Engineer: The surface to cover is a stretch of largely hydrophobic strands and neighbouring loops on a DUF2294 family protein from Chloroflexota.

The target sequence is: MAQLQIVYLLRPGTQEQWRRLYQEVAESRREQFEESCRHMGITQVQVRLVQMLHSDLMLMTLHTREPQKTLQELASAERPFERWLRAQLQGLLGWNVQDVVTGLLDSQGDLIFTWSPKM

The starting minibinder, 81 residues long, is: SAEEDDRDARRLIRDLERLVERVRRKDEAGRQVGQVEYGAFYRYTLRAERLLGKVLKRNMRRINELLIQFLDIAYGQMDRQ

Here is the predicted structure of the unmutated complex.
Amino acid sequence: MAQLQIVYLLRPGTQEQWRRLYQEVAESRREQFEESCRHMGITQVQVRLVQMLHSDLMLMTLHTREPQKTLQELASAERPFERWLRAQLQGLLGWNVQDVVTGLLDSQGDLIFTWSPKM
Amino acid sequence: SAEEDDRDARRLIRDLERLVERVRRKDEAGRQVGQVEYGAFYRYTLRAERLLGKVLKRNMRRINELLIQFLDIAYGQMDRQ
């Protein structure tokens, strides 16, 4: 099991837009999100909003059994949900999924989204 | 200790100077700040927060200056997208 971590730099004043985005993922788009996770080999997701000294960061942690497949899918997936999510992230942040950090970053900040399959 | 914290601050300043120079060179070359640089920025900001109020004012001012220089470059790239 591997952890992939993506760091997003938030534009000032966009924290609430981020919370609403992930609320939509968790609620109205949950089935599509779960199907994308299954397809990508993702087994757990956490999204944390981290308030820092001069900026806000979003720390996204993806747990996967197939890290190379997950990276490939993040870069190239074209299902409607992935296109929608990518458009939302690009509009807010200029997200670049091809350049993902592997390993552990210290987890802190406010957990605003989590998902794992039922035990 | 105060001496250890001040040493940590000077090391952080050197790390930040290297990070800022790296992203400045990437920006000048038309390349985007990547996850390696964002990860370093996150870790360095955590170190800066630990040192807040514990180190010489001039060192903390320099740290803040460098963090802001990084953000100016990163936000500048976002604005151009």

How do they meet?

Analyst: Binder helix 2 lies across target Val7, Met52 and Leu57, while helix 3 covers target Leu9, Arg11 and His54. All structures and outcomes here are computed, not measured, and each effect comes from comparing predicted interfaces. Every round is judged against the working design, the best so far.

Engineer: Binder Leu71, in helix 3, rests against target Leu9, His54 and Ser55. Would p.Leu71Val be expected to raise or lower binding?

Analyst: Neither; predicted binding is about the same, and Leu71 stays. Valine loses target Leu9 and only grazes His54 and Ser55, which suggests that leucine's full reach is dispensable.

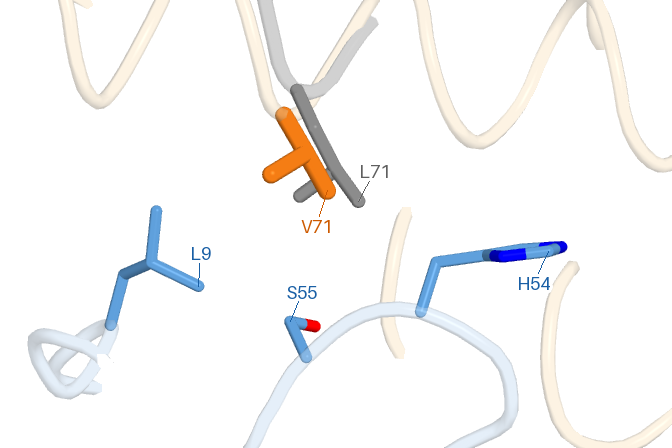
Binder p.Leu71Val, with the old side chain gray, the new one orange, and target Leu9, His54 and Ser55 blue. These views use one predicted model apiece and draw its polar contacts as dashes; the text counts only contacts that most of the models share.

Engineer: Binder Gln35, in helix 2, touches target Ile6, Val7, Asp99 and Val100 and hydrogen-bonds to the Val7 backbone. Tell me plainly whether p.Gln35Glu helps or harms.

Analyst: It harms predicted binding greatly, and the variant cannot be placed reliably. Glutamate keeps the shape but lacks the amide's hydrogen-bond donor and brings negative charge near target Asp99. Either could be responsible.

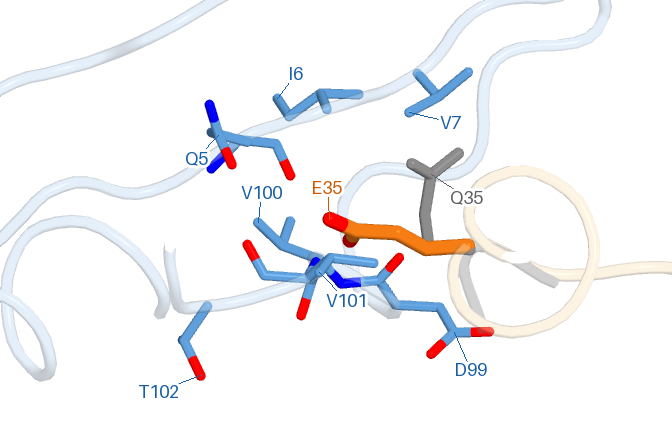
Binder p.Gln35Glu, laid onto the earlier pose beside target Ile6, Val7, Asp99 and Val100.

Engineer: Binder Thr45, in helix 2, contacts target Met52. Does binding rise after p.Thr45Tyr?

Analyst: No, it is predicted to fall. Tyrosine still meets target Met52, but binder Tyr42 and Leu46 lose that contact while binder Phe41 gains it. The large ring probably disturbs the fit around the methionine.

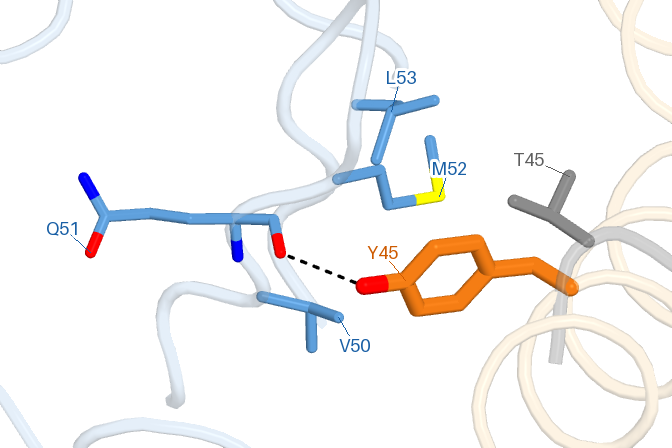
Binder p.Thr45Tyr with target Val50, Gln51, Met52 and Leu53.

Engineer: Binder Ile68, in helix 3, leans on target His54. Does p.Ile68Ser affect binding?

Analyst: It seems to: modelled binding weakens. Serine hardly reaches the histidine, and a small polar group is probably a poor substitute for hydrocarbon against that ring.

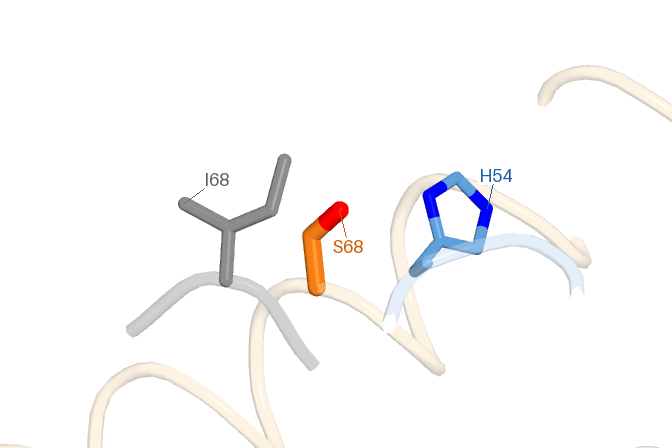
Binder p.Ile68Ser beside target His54.

Engineer: Binder Glu49, in helix 2, lies against target Met52 and Leu53 and hydrogen-bonds to the Leu53 backbone. Would p.Glu49Tyr raise or lower binding?

Analyst: Lower it, most likely, and by a large predicted margin. No dependable bound arrangement emerges. A carboxylate suits an exposed backbone NH, and a bulky phenol probably cannot reproduce that geometry.

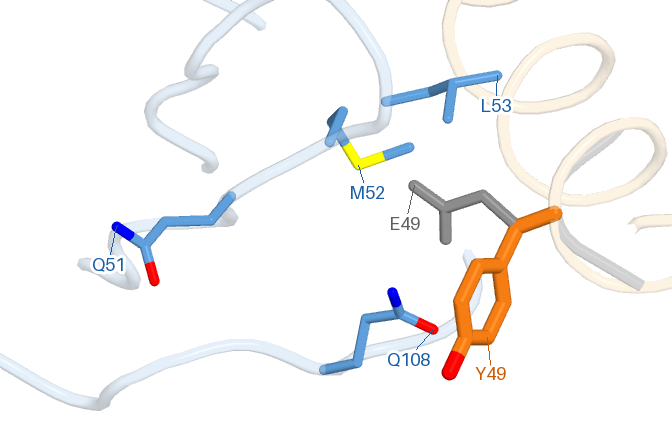
Binder p.Glu49Tyr, overlaid on the earlier pose near target Gln51, Met52 and Leu53.

Engineer: Binder Gln35 still bonds to the target's Val7 backbone, alongside Ile6, Asp99 and Val100. Does p.Gln35Tyr help or harm?

Analyst: It harms expected binding severely, leaving the binder's placement uncertain. Tyrosine is neutral, so charge alone cannot explain this position's sensitivity. The amide's size and hydrogen bonding seem to matter.

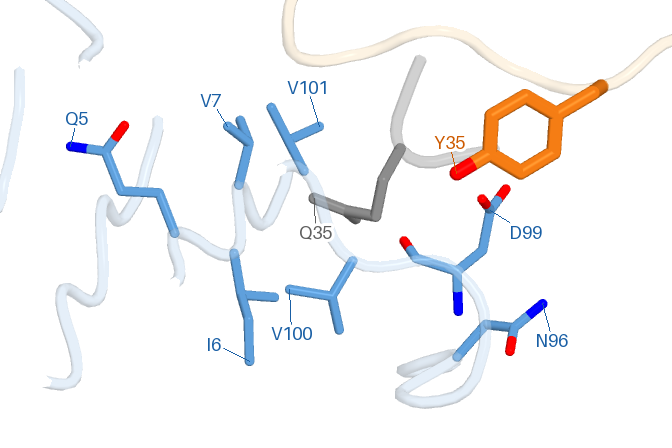
Binder p.Gln35Tyr, superimposed on the earlier pose with target Ile6, Val7, Asp99 and Val100.

Engineer: Back at binder Ile68, against target His54, does binding rise after p.Ile68Leu?

Analyst: No, it stays flat in the prediction, so Ile68 remains. Leucine preserves the histidine contact. Taken with serine, this suggests that hydrophobic bulk matters more here than where the side chain branches.

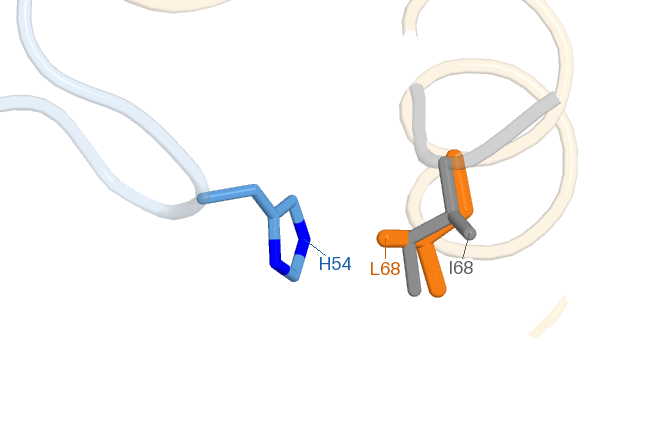
Binder p.Ile68Leu next to target His54.

Engineer: Binder Tyr38, in helix 2, covers target Val7 and Leu9. Does p.Tyr38Arg affect binding?

Analyst: It seems to: computed binding weakens sharply, with no trustworthy pose. Burying a charge against those nonpolar side chains is probably costly. The working design is still the starting sequence.

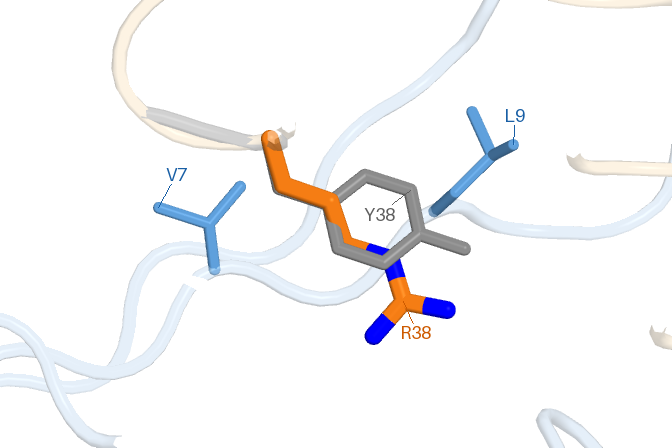
Binder p.Tyr38Arg, laid onto the earlier pose by target Val7 and Leu9.

Engineer: Binder Gly39, in helix 2, only brushes target Val7. Would p.Gly39His be expected to raise or lower binding?

Analyst: Raise it, according to the prediction, so His39 joins the working design. It fits against target Gln5 and Val7 and hydrogen-bonds to the Gln5 backbone. It plausibly fills empty space along the strand, and replacing glycine may also steady the helix.

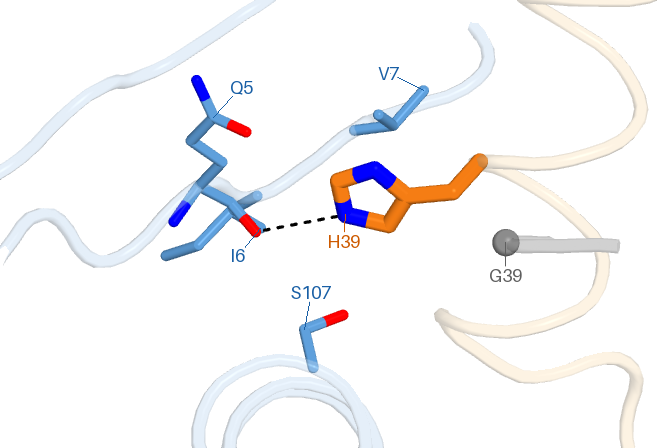
Binder p.Gly39His with target Gln5, Ile6, Val7 and Ser107.

Engineer: Returning to binder Tyr38, over target Val7 and Leu9, does p.Tyr38Leu help or harm?

Analyst: It helps predicted binding, and Leu38 is carried forward with His39. Leucine keeps target Val7 and trades Leu9 for Trp95. A compact nonpolar side chain apparently suits this greasy patch better than tyrosine or arginine.

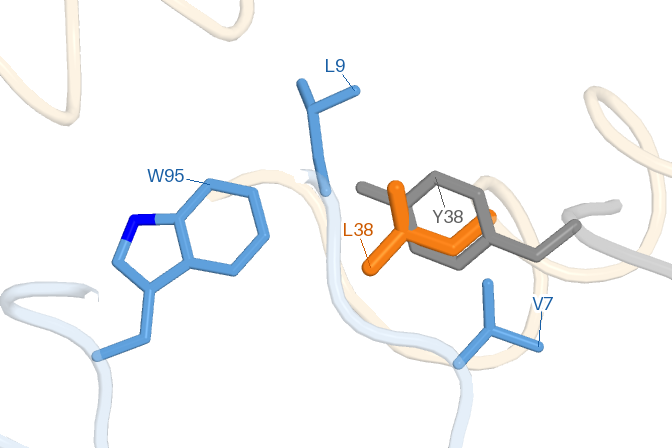
Binder p.Tyr38Leu among target Val7, Leu9 and Trp95.

Engineer: Binder Phe41, in helix 2, sits on target Leu57. Does binding rise after p.Phe41Tyr?

Analyst: Yes, modelled binding rises, and the working design takes on Tyr41. The ring stays on target Leu57, and a hydrogen bond forms with target Ser55. The added hydroxyl likely supplies a polar contact without sacrificing packing.

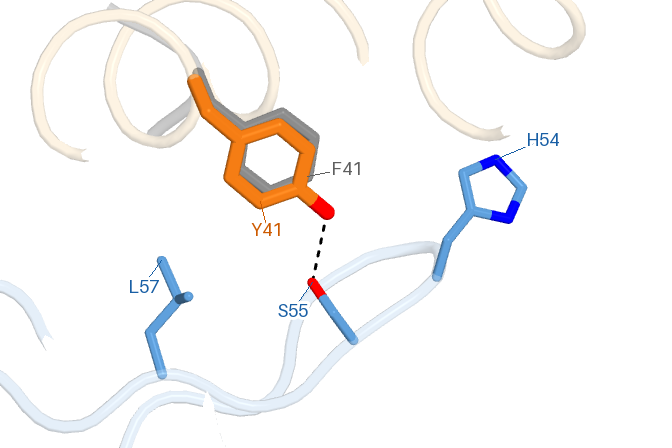
Binder p.Phe41Tyr with target His54, Ser55 and Leu57.

Engineer: Binder Leu71 touches target Leu9, His54 and Ser55. Does p.Leu71Phe affect binding?

Analyst: It seems to: predicted binding weakens greatly. Phenylalanine retains only target Ser55, and binder helix 2 loses contacts with target Asp99, Val101 and Leu105. Since valine also gives up local packing but is tolerated, excess bulk shifting the binder is the likelier cause.

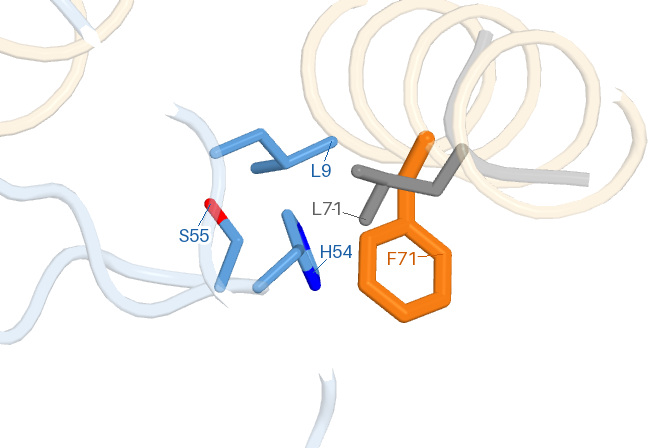
Binder p.Leu71Phe beside target Leu9, His54 and Ser55.

Engineer: In the working design, binder Gln35 meets target Ile6, Val7 and Asp99 and keeps its bond to the Val7 backbone. Does p.Gln35Lys help or harm?

Analyst: It harms computed binding badly. Lysine merely skims target Ile6, Val7 and Val100, and the backbone bond is gone. As with glutamate and tyrosine, losing a well-fitted neutral amide is the probable explanation.

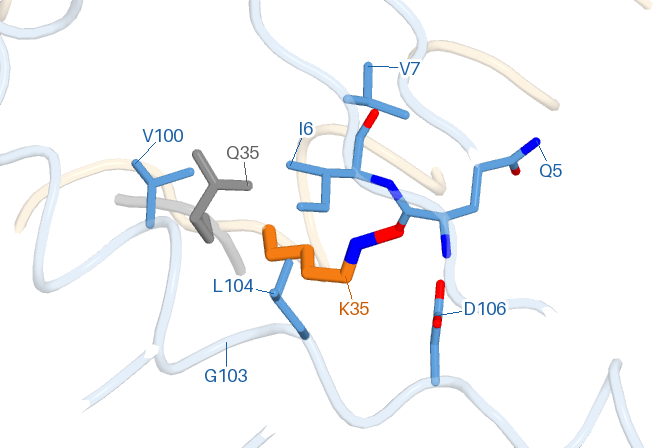
Binder p.Gln35Lys near target Gln5, Ile6, Val7 and Val100.

Engineer: Binder Tyr41 bonds to target Ser55 and rests on Leu57. Does binding rise after p.Tyr41His?

Analyst: No, it is expected to fall. Histidine loses target Leu57 and makes only glancing contact with Ser55, while binder Ala74 and Met78 come away from target Trp95. The smaller ring seems too short to do tyrosine's job.

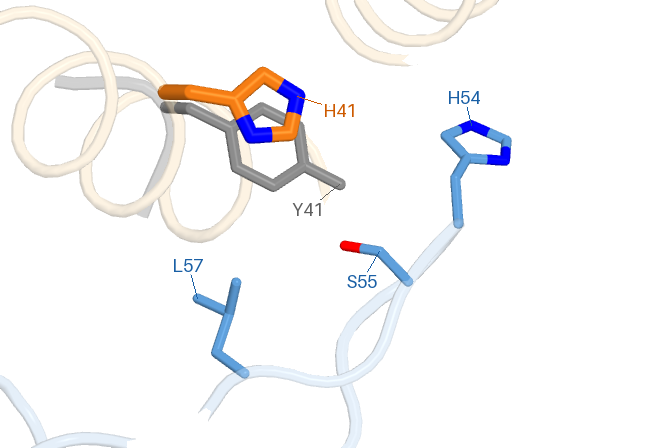
Binder p.Tyr41His alongside target His54, Ser55 and Leu57.

Engineer: Binder Gln32, in a loop, lightly brushes target Gly94, Trp95 and Asn96. Does p.Gln32Pro affect binding?

Analyst: It doesn't appear to in the prediction, and Gln32 stays. Proline makes no consistent contact with the target, so the glutamine's marginal contacts probably contribute little.

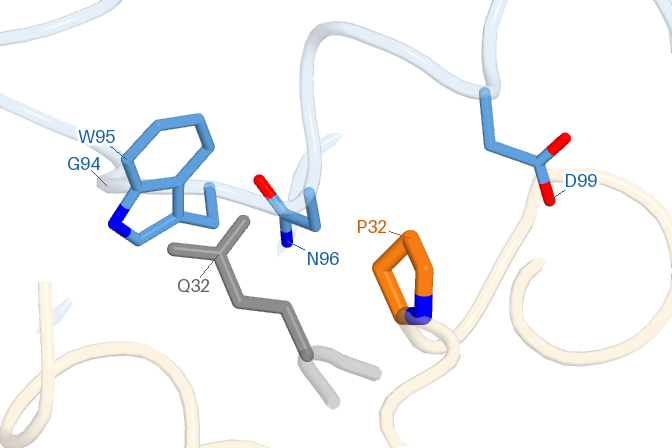
Binder p.Gln32Pro with target Gly94, Trp95, Asn96 and Asp99.

Engineer: Given binder Tyr41's contacts with target Ser55 and Leu57, would p.Tyr41Ser raise or lower binding?

Analyst: Lower it, most likely, and the predicted drop is large. Serine has no lasting target contact, and binder Tyr42 loses its hydrogen bond to the target's Asp106 backbone. A hydroxyl here seems useful only when a ring carries it far enough.

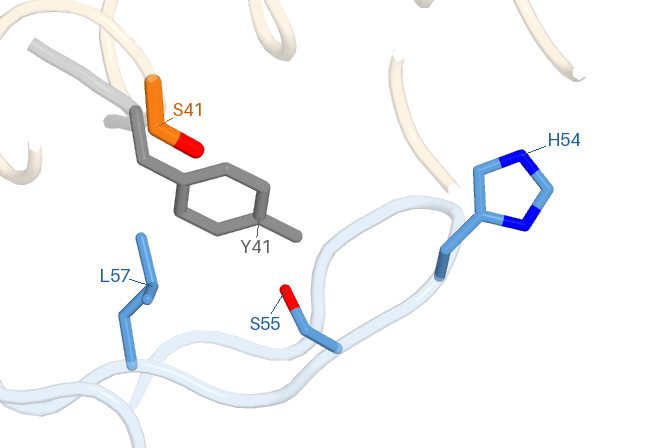
Binder p.Tyr41Ser near target His54, Ser55 and Leu57.

Engineer: Which design comes out best overall?

Analyst: The one carrying the mutations p.Tyr38Leu, p.Gly39His and p.Phe41Tyr. It is predicted to bind far better than the start, with a confidently modelled interface, though whether it really binds is unknown.

Its sequence is: SAEEDDRDARRLIRDLERLVERVRRKDEAGRQVGQVELHAYYRYTLRAERLLGKVLKRNMRRINELLIQFLDIAYGQMDRQ

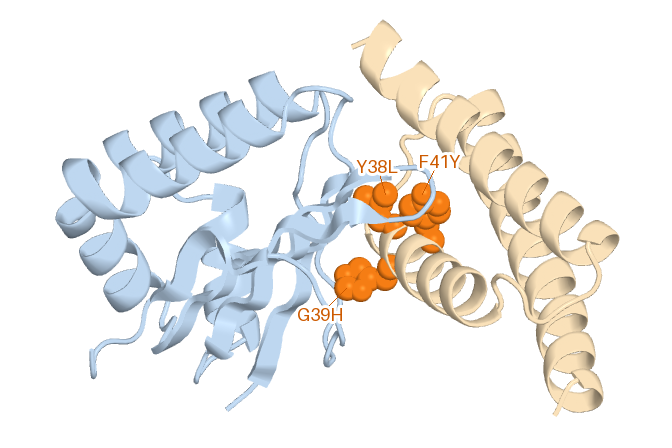
The whole final complex, with the target pale blue, the binder pale orange and the side chains that differ from the start as orange spheres.

Engineer: What does this target want from a binder?

Analyst: The predictions favor hydrophobic packing combined with hydrogen bonds to the target's exposed backbone. On helix 2, binder Gln35, His39, Tyr42 and Glu49 bond to the backbone of target Val7, Gln5, Asp106 and Leu53, respectively. Between them, the preference is for a compact hydrophobe at binder position 38 and a tyrosine at 41, which reaches both target Leu57 and Ser55.

On helix 3, they favor aliphatic side chains near target His54: isoleucine or leucine at binder position 68, and leucine or valine at 71. Binder Tyr75 also bonds to the target's Leu10 backbone, and binder Asp79 forms a salt bridge with target Arg11, although no round tests these positions or Tyr42.

On the binder, the predictions argue against replacing Gln35, putting arginine at 38, shortening the side chain at 41, using serine at 68, or adding large aromatic rings at 45, 49 or 71.